Stepwise mutation of a nanobody against a putative MmcQ-like protein

The target is a putative MmcQ-like protein with the sequence: MMQSIDLHAVTFEHAGAKLGVAMTQPFGPGADVFKLRDKMFCMTMTYQGAPAVTLKCDPERSRFLRDIHPSIIPGYHMNKQHWITVTAGPGVDADLLRFLLDEAYTLIWQSLPKAQRPPLAPG

The starting nanobody, numbered sequentially rather than by an antibody scheme, is: EVQLVESGGGLVQAGGSLRLSCVASGIGSGLQYVAWYRQPPGNERDWVATIIVDDINYADSVKGRFTVSRDNAKNTLYLQMNSLEPEDTATYYCWDLLPDIWGQGTLVTVSS

Structure prediction before any mutation:
């Protein structure tokens, strides 16, 4: 049995706690989409029968992560946006996933007009 | 720029069948993160069926009667609806997660 983290549980706890985040199930009960001001930054899903998380990622970080983690694959992208899909595998632990979730949230936060940005959490 | 256009709606007798189409222009999610919804008259939009990459799921109310599929060469999402019932009467919408857009809808009316 391969060791793996609970990708969905980490995502529910970490992304769900971020300021201004709403969770919806636009695909029904099989996937949860996390949004800041109506813009998605991550989604829990099933990929090839196993838990996965798709999240927004800086293009340079995406290339680096995919080069060193076999279980991180391209989600999809159009034009200037990039997404990765994270599955369980070597080097993918809860700390990495939380870091990637923070980065995904920050990318959406930075894309918002200043008046729509939630305050960054103290500390 | 991504646009979704539904077609194939109409009036059909209970027990009948219809095939809805949703043509996507532009890249969107490449039909990888898509869903069908429906809005019965005077009600909220309800989820019907989903394709997430290779995973397909259906709402319990349509399971066994509706089949979702896609043709990537035509950039088209389909909903085959069989054994239609009056409660299937609704405006049907396709939806693409990224960039989170809806089509304009196509009306399906099922008469008894």
């Amino acid at each position: 049995m391969m060791q793996s983290i609970d990708l969905h549980a980490v995502t529910f706890e970490h992304a769900g706690a971020k300021l201004g985040v709403a969770m919806t199930q636009p695909f029904g009960p099989g996937a949860d989409v996390f949004k800041l001001r109506d813009k998605m930054f991550c989604m829990t899903m099933t990929y090839q029968g196993a838990p996965a998380v798709t999240l927004k990622c800086d293009p340079e970080r995406s290339r680096f992560l995919r080069d060193i983690h076999p279980s991180i694959i391209p989600g999809y992208h159009m034009n200037k946006q990039h997404w990765i899909t994270v599955t369980a595998g070597p080097g993918v632990d809860a700390d990495l996933l939380r870091f990637l979730l923070d980065e995904a949230y920050t990318l959406i936060w930075q894309s918002l007009p200043k008046a729509q940005r939630p305050p960054l959490a103290p500390g | 720029e991504v646009q979704l256009v539904e077609s194939g709606g109409g009036l059909v007798q209970a027990g009948g069948s219809l095939r809805l189409s949703c043509v996507a222009s532009g890249i969107g999610s490449g039909l990888q993160y898509v869903a069908w919804y429906r809005q019965p008259p005077g009600n909220e939009r309800d989820w019907v069926a989903t394709i997430i990459v290779d995973d397909i799921n259906y709402a319990d109310s349509v399971k066994g009667r509706f089949t979702v599929s896609r043709d990537n060469a035509k950039n088209t999402l389909y909903l085959q609806m069989n054994s239609l019932e009056p409660e299937d009467t609704a405006t049907y919408y396709c939806w693409d997660l990224l960039p989170d857009i809806w089509g304009q809808g196509t009306l399906v009316t099922v008469s008894s």

All structures and changes in binding described here are computed predictions, not measurements.

The first step mutates V to M at position 34, in CDR1 of the starting design, where the valine only grazes target F27. The mutation is computed to be unfavorable, and the starting design remains the current lead. The variant cannot be placed on the target with confidence. Since the valine makes so little contact, the longer methionine may act indirectly, by disturbing neighboring binder residues.

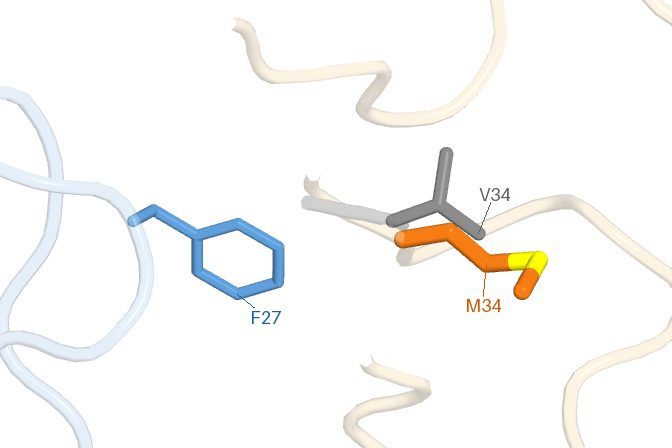
V to M at position 34, with the old side chain in gray, the new one in orange and target F27 in blue. Each close-up shows one of several predicted models, with close polar atoms joined by dashes; only those that persist from model to model count as bonds in the text.

Step 2 changes V to M at position 53, a CDR2 residue that rests against target Y47. Predicted binding is weaker, so the valine stays. No reliable model of the complex results, but a compact, branched side chain may fit beside the tyrosine ring more easily than a long, flexible one.

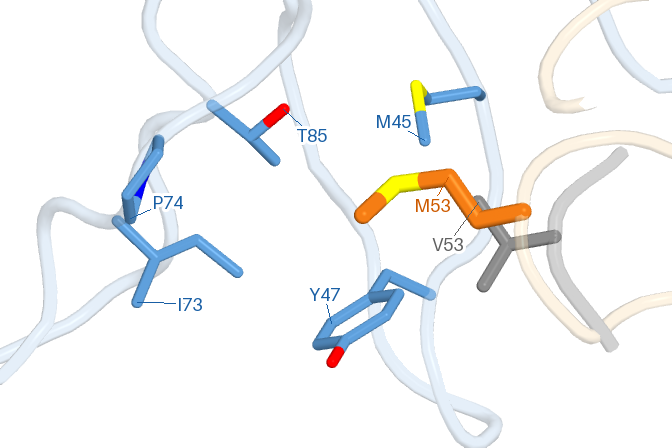
V to M at position 53, with target residues including M45, Y47 and P74.

In step 3 the mutation is A to W at position 35 of CDR1, whose methyl group lies against target F27. The variant is far inferior by the score and is discarded. Its binding geometry is uncertain. The likeliest explanation is that an indole cannot share this space with the target's phenyl ring.

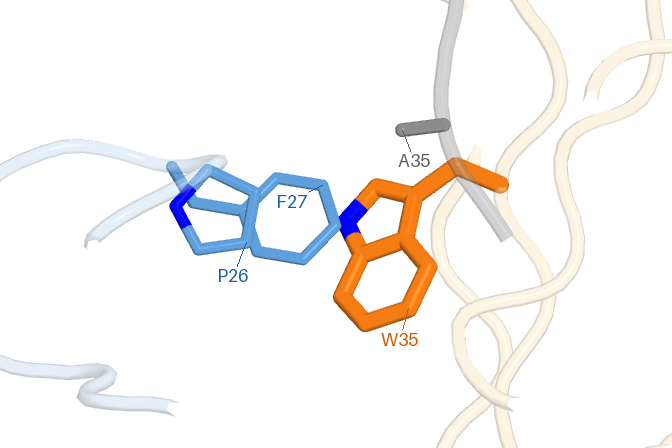
A to W at position 35, beside target P26 and F27.

Step 4 makes the mutation Y to V at position 33, where the CDR1 tyrosine contacts target F27, M43 and M45. This is predicted to be very harmful, and the tyrosine is retained. The new contacts cannot be assigned reliably. A broad aromatic ring suits a patch of phenylalanine and methionine side chains, and valine probably covers too little of it.

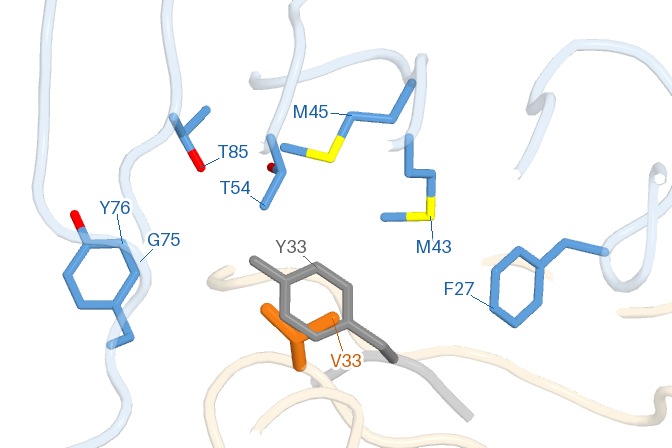
Y to V at position 33, with target residues including F27, M43 and M45.

Step 5 replaces a CDR2 residue that touches target F27 and M45, changing I to K at position 52. Predicted binding is much weaker, and the current lead is unchanged. There is no dependable structure for the variant, although placing a charged amine against these nonpolar side chains would be expected to cost it hydration with little in return.

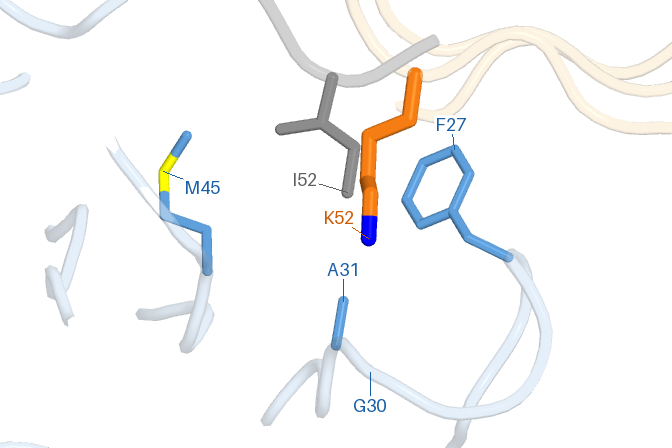
I to K at position 52, near target F27, G30, A31 and M45.

Step 6 returns to the binder alanine beside target F27, with A to Y at position 35. The mutation is computed to be strongly unfavorable and is dropped. As with tryptophan, the nanobody finds no well-defined placement, which supports the inference that a large ring has no room here.

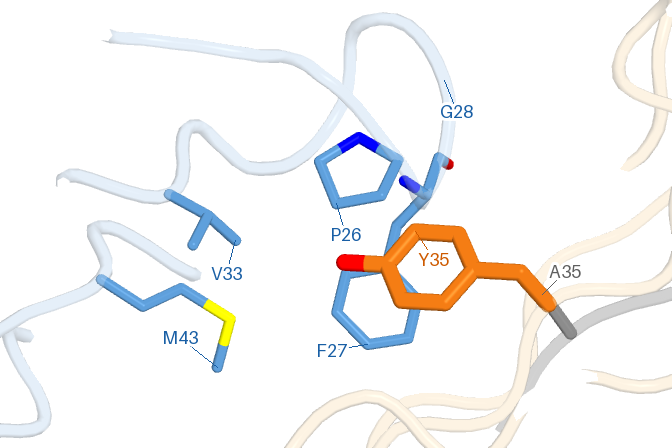
A to Y at position 35, with the variant overlaid on the earlier design's pose near target P26, F27, G28, V33 and M43.

Step 7 changes I to Y at position 52, again replacing the isoleucine that meets target F27 and M45. The variant is far inferior by the score, and isoleucine stays. The complex is too uncertain to inspect. Because an uncharged aromatic residue fails as well as lysine, the site seems to depend on aliphatic character and modest size.

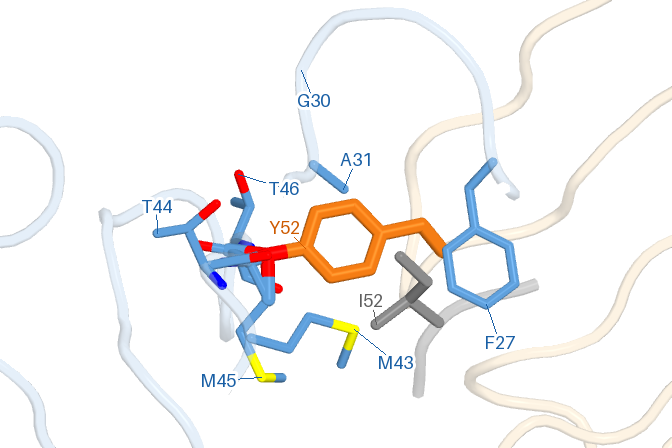
I to Y at position 52, with target residues including F27, M43, M45 and T46.

In step 8 the mutation is I to M at position 51, a CDR2 residue with no persistent contact to the target. It is predicted to be harmless but brings no gain, and it is not carried forward. Methionine likewise makes no lasting contact. Elsewhere, binder Y33 loses its packing with target F27, binder Y37 its packing with target P26, and binder W47 its hydrogen bond to the target F27 backbone. The contacts do not explain why these losses are tolerated.

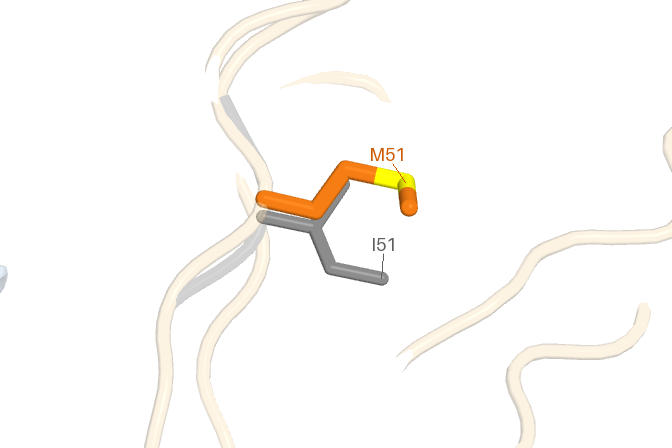
I to M at position 51, with no target residue near enough to be drawn.

Step 9 mutates A to G at position 35, removing the methyl group that touches target F27. Predicted binding is much weaker, and the alanine is kept. No trustworthy geometry emerges. Taken with the two aromatic substitutions, this suggests a narrow size preference: glycine may leave a gap or loosen the backbone, whereas large rings may crowd the site.

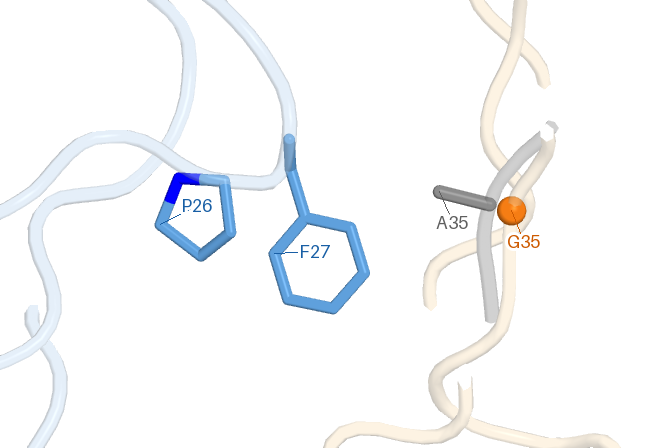
A to G at position 35, beside target P26 and F27.

Step 10 changes Y to F at position 33, taking the hydroxyl from the ring that lies against target F27, M43 and M45. The variant is about level by the score, so the starting design is still the current lead. The phenylalanine contacts target F27, M43 and Y76. Binder Q32 and V53 also reach target Y76, while binder Y37 and D55 lose their packing with target P26 and T46, respectively. The ring appears to matter more than its hydroxyl.

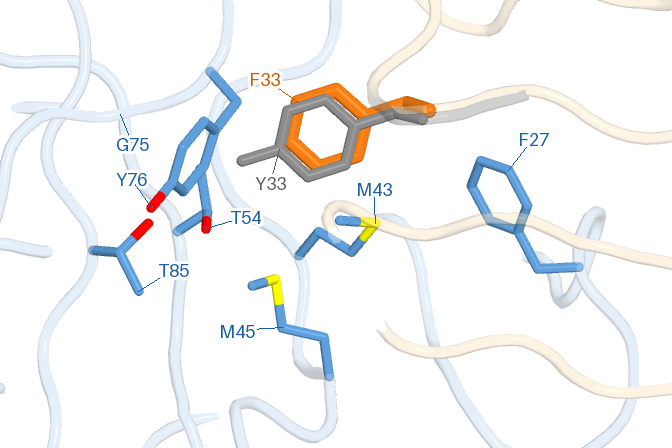
Y to F at position 33, with target residues including F27, M43, M45 and Y76.

Step 11 mutates S to A at position 29, a CDR1 residue in only glancing contact with target Y76. The mutation is computed to be strongly favorable, and this variant becomes the current lead. The alanine itself merely brushes target M78. Farther away, binder D54 gains a hydrogen bond to the backbone of target Q48, while binder Y37 stops packing against target P26 and binder D100 loses its salt bridge to target K35. Local contacts do not account for so large a gain, which may reflect a change in loop shape or in how the nanobody sits.

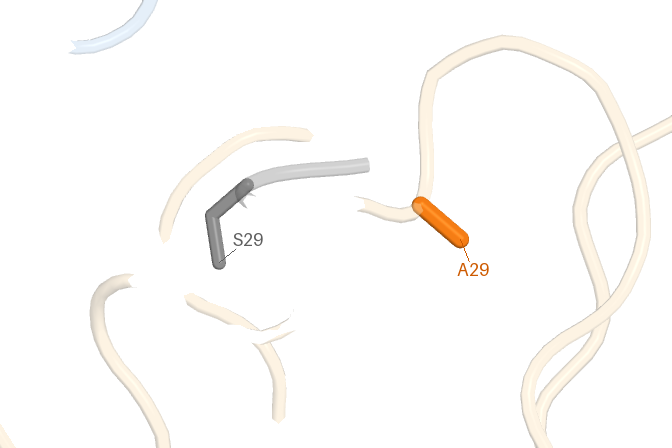
S to A at position 29, with the old binder overlaid on the new pose and no target residue near enough to be drawn.

Step 12, made with binder A29 in place, changes L to V at position 97 of CDR3. The leucine contacts target F27, M40 and M43. The mutation is predicted to be very harmful and is rejected. With no reliable model, the cause is uncertain. In this version of CDR3, a shorter side chain may leave the target methionines poorly covered.

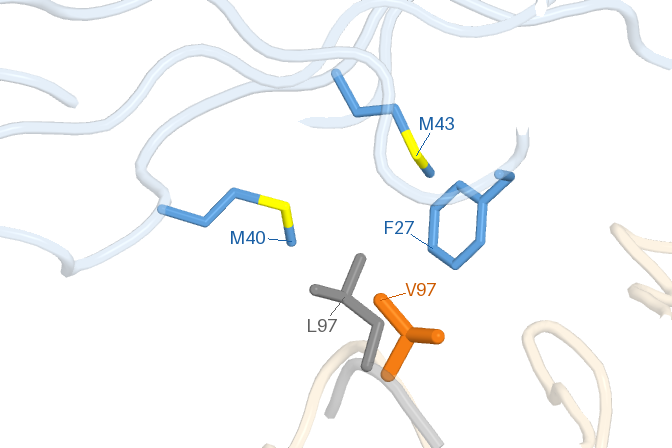
L to V at position 97, near target F27, M40 and M43.

In step 13 the mutation is D to A at position 54. This CDR2 aspartate lies against target Q48 and hydrogen bonds to its backbone. Predicted binding is much weaker, and the aspartate stays. Alanine holds no stable contact with the target, suggesting that the polar link to this target loop is an important anchor.

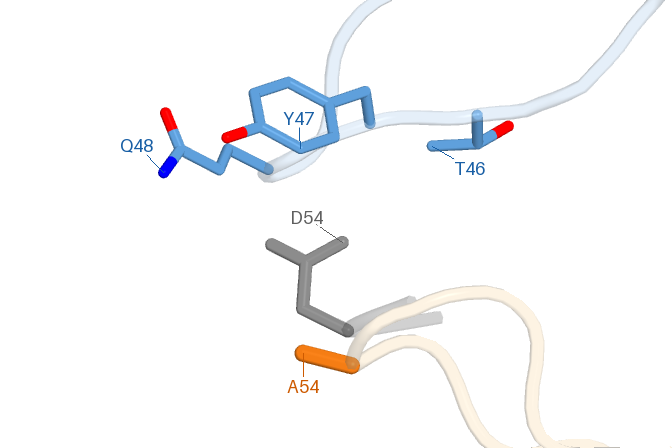
D to A at position 54, beside target T46, Y47 and Q48.

Step 14 changes G to N at position 28 of CDR1, where the glycine backbone forms a hydrogen bond with target Y76. The variant is inferior by the score and is set aside. The asparagine rests against target M78, but the hydrogen bond is gone. Glycine may permit a backbone conformation that presents this bond, and the new packing apparently does not compensate.

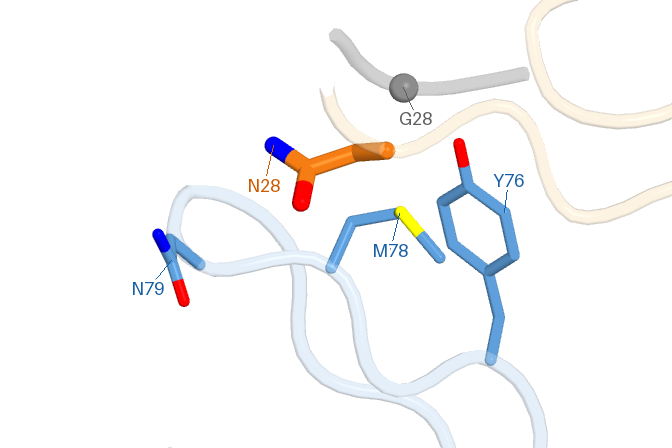
G to N at position 28, near target Y76, M78 and N79.

Step 15 mutates L to F at position 98, a CDR3 residue that sits against target Y76 and W83. This is predicted to be helpful, and F98 joins A29 in the current lead. Phenylalanine keeps the same partners, and its flat ring plausibly matches these aromatic side chains better than leucine does. Binder Y33 also picks up contact with target M45, while binder A35 loses contact with target F27.

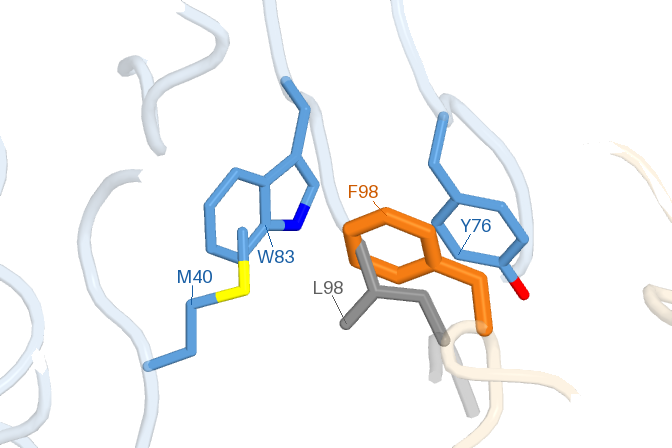
L to F at position 98, with target M40, Y76 and W83.

Step 16 changes Y to H at position 33, where the tyrosine of the current lead touches target F27, M43 and M45. The mutation is computed to be strongly unfavorable and is not kept. Histidine retains target F27 but neither methionine, although binder F98 gains contact with target M40. Alongside the valine and phenylalanine results, this implies that the position needs a large, mostly nonpolar ring, and that imidazole is too small or too polar.

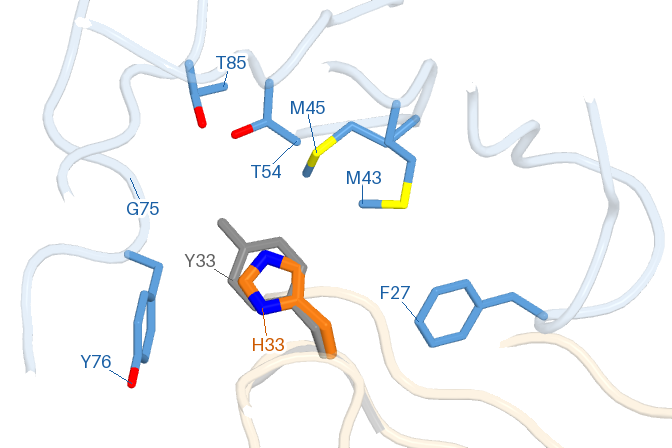
Y to H at position 33, with target residues including F27, M43 and M45.

In step 17 the mutation is L to T at position 97, where the leucine now contacts target F27 and M40. Predicted binding is essentially unchanged, and leucine remains in the current lead. Threonine touches only target F27, but binder F98 reaches target M40 and the backbone of binder I27 gains a hydrogen bond to target N79. These contacts may explain why threonine is tolerated when the similarly sized valine is not. The two are tested in different backgrounds, however, so compensation by F98 is only a possibility.

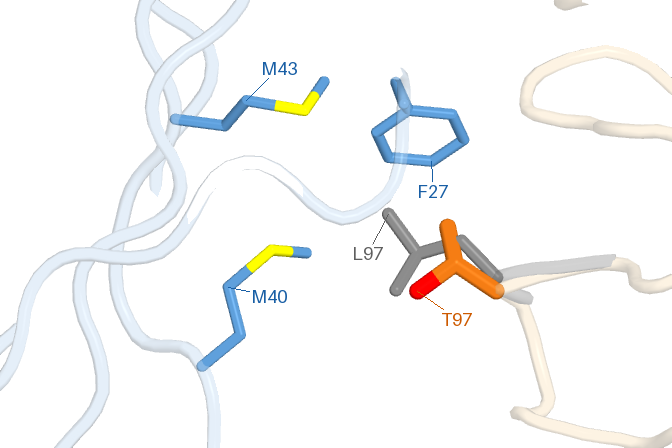
L to T at position 97, near target F27, M40 and M43.

Step 18 mutates T to R at position 50 of CDR2. The threonine lies against target F27 and hydrogen bonds to its backbone. The variant is superior by the score and becomes the current lead. Arginine preserves both interactions and adds a hydrogen bond to the backbone of target P29. Binder A35 regains contact with target F27, and binder D54 comes to rest against target Y47. The long side chain and its guanidinium donors probably suit the backbone carbonyls of this target loop.

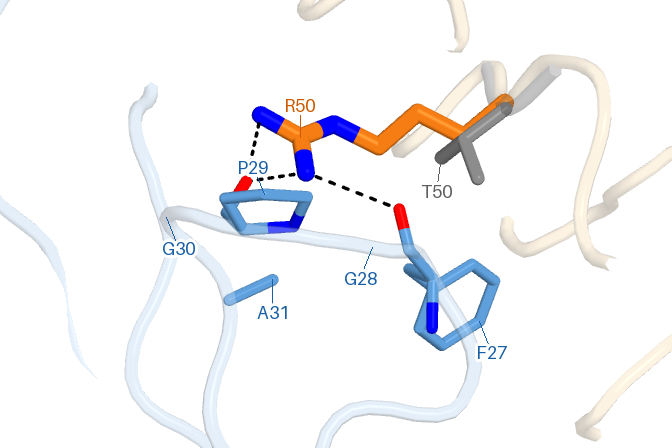
T to R at position 50, beside target F27, G28, P29, G30 and A31.

The best design overall combines S to A at position 29, T to R at position 50 and L to F at position 98. Its predicted binding is much stronger than that of the starting design, and its interface is modelled with confidence. Its sequence is: EVQLVESGGGLVQAGGSLRLSCVASGIGAGLQYVAWYRQPPGNERDWVARIIVDDINYADSVKGRFTVSRDNAKNTLYLQMNSLEPEDTATYYCWDLFPDIWGQGTLVTVSS

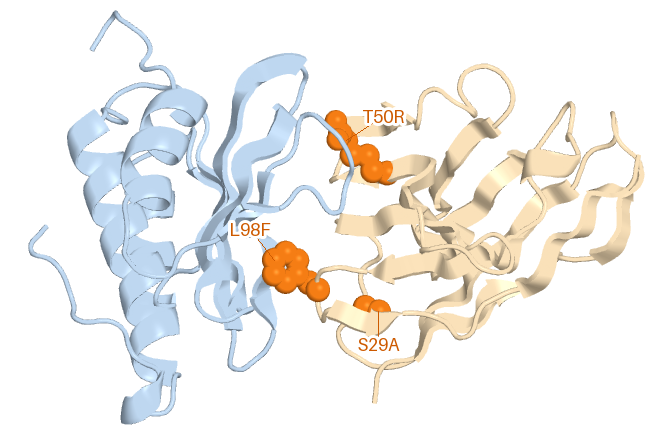
The whole final complex, with the target in pale blue, the binder in pale orange and the side chains that differ from the start as orange spheres.

The predictions favor a binder that surrounds target F27 with well-fitted side chains and hydrogen bonds to the backbone of its loop. Binder Y33, A35, W47, R50, I52, W95 and L97 all contact that phenylalanine. The framework residues Y37 and W47 bond to the backbone of target P26 and F27, respectively, and R50 to that of target F27 and P29. Among the residues tried, the preference is for tyrosine or phenylalanine at position 33, alanine at 35, arginine at 50 and isoleucine at 52. Leucine serves at 97, with threonine tolerated in the design carrying F98. Binder Y37, W47 and W95 are never mutated, so their roles rest on modelled contacts alone.

Around this center, the predictions favor an aromatic ring at binder position 98 against target Y76 and W83, a compact valine at 53 against target Y47, and an aspartate at 54 that bonds to the backbone of target Q48. In CDR1 they favor glycine at 28 and alanine at 29, the latter for reasons its own contacts leave unclear. The changes to avoid for predicted binding are a bulky ring or glycine at 35, a smaller or more polar side chain in place of the six-membered ring at 33, lysine or tyrosine at 52, methionine at 34 or 53, valine at 97 at least alongside L98, and loss of the hydrogen bonds made by positions 28 and 54.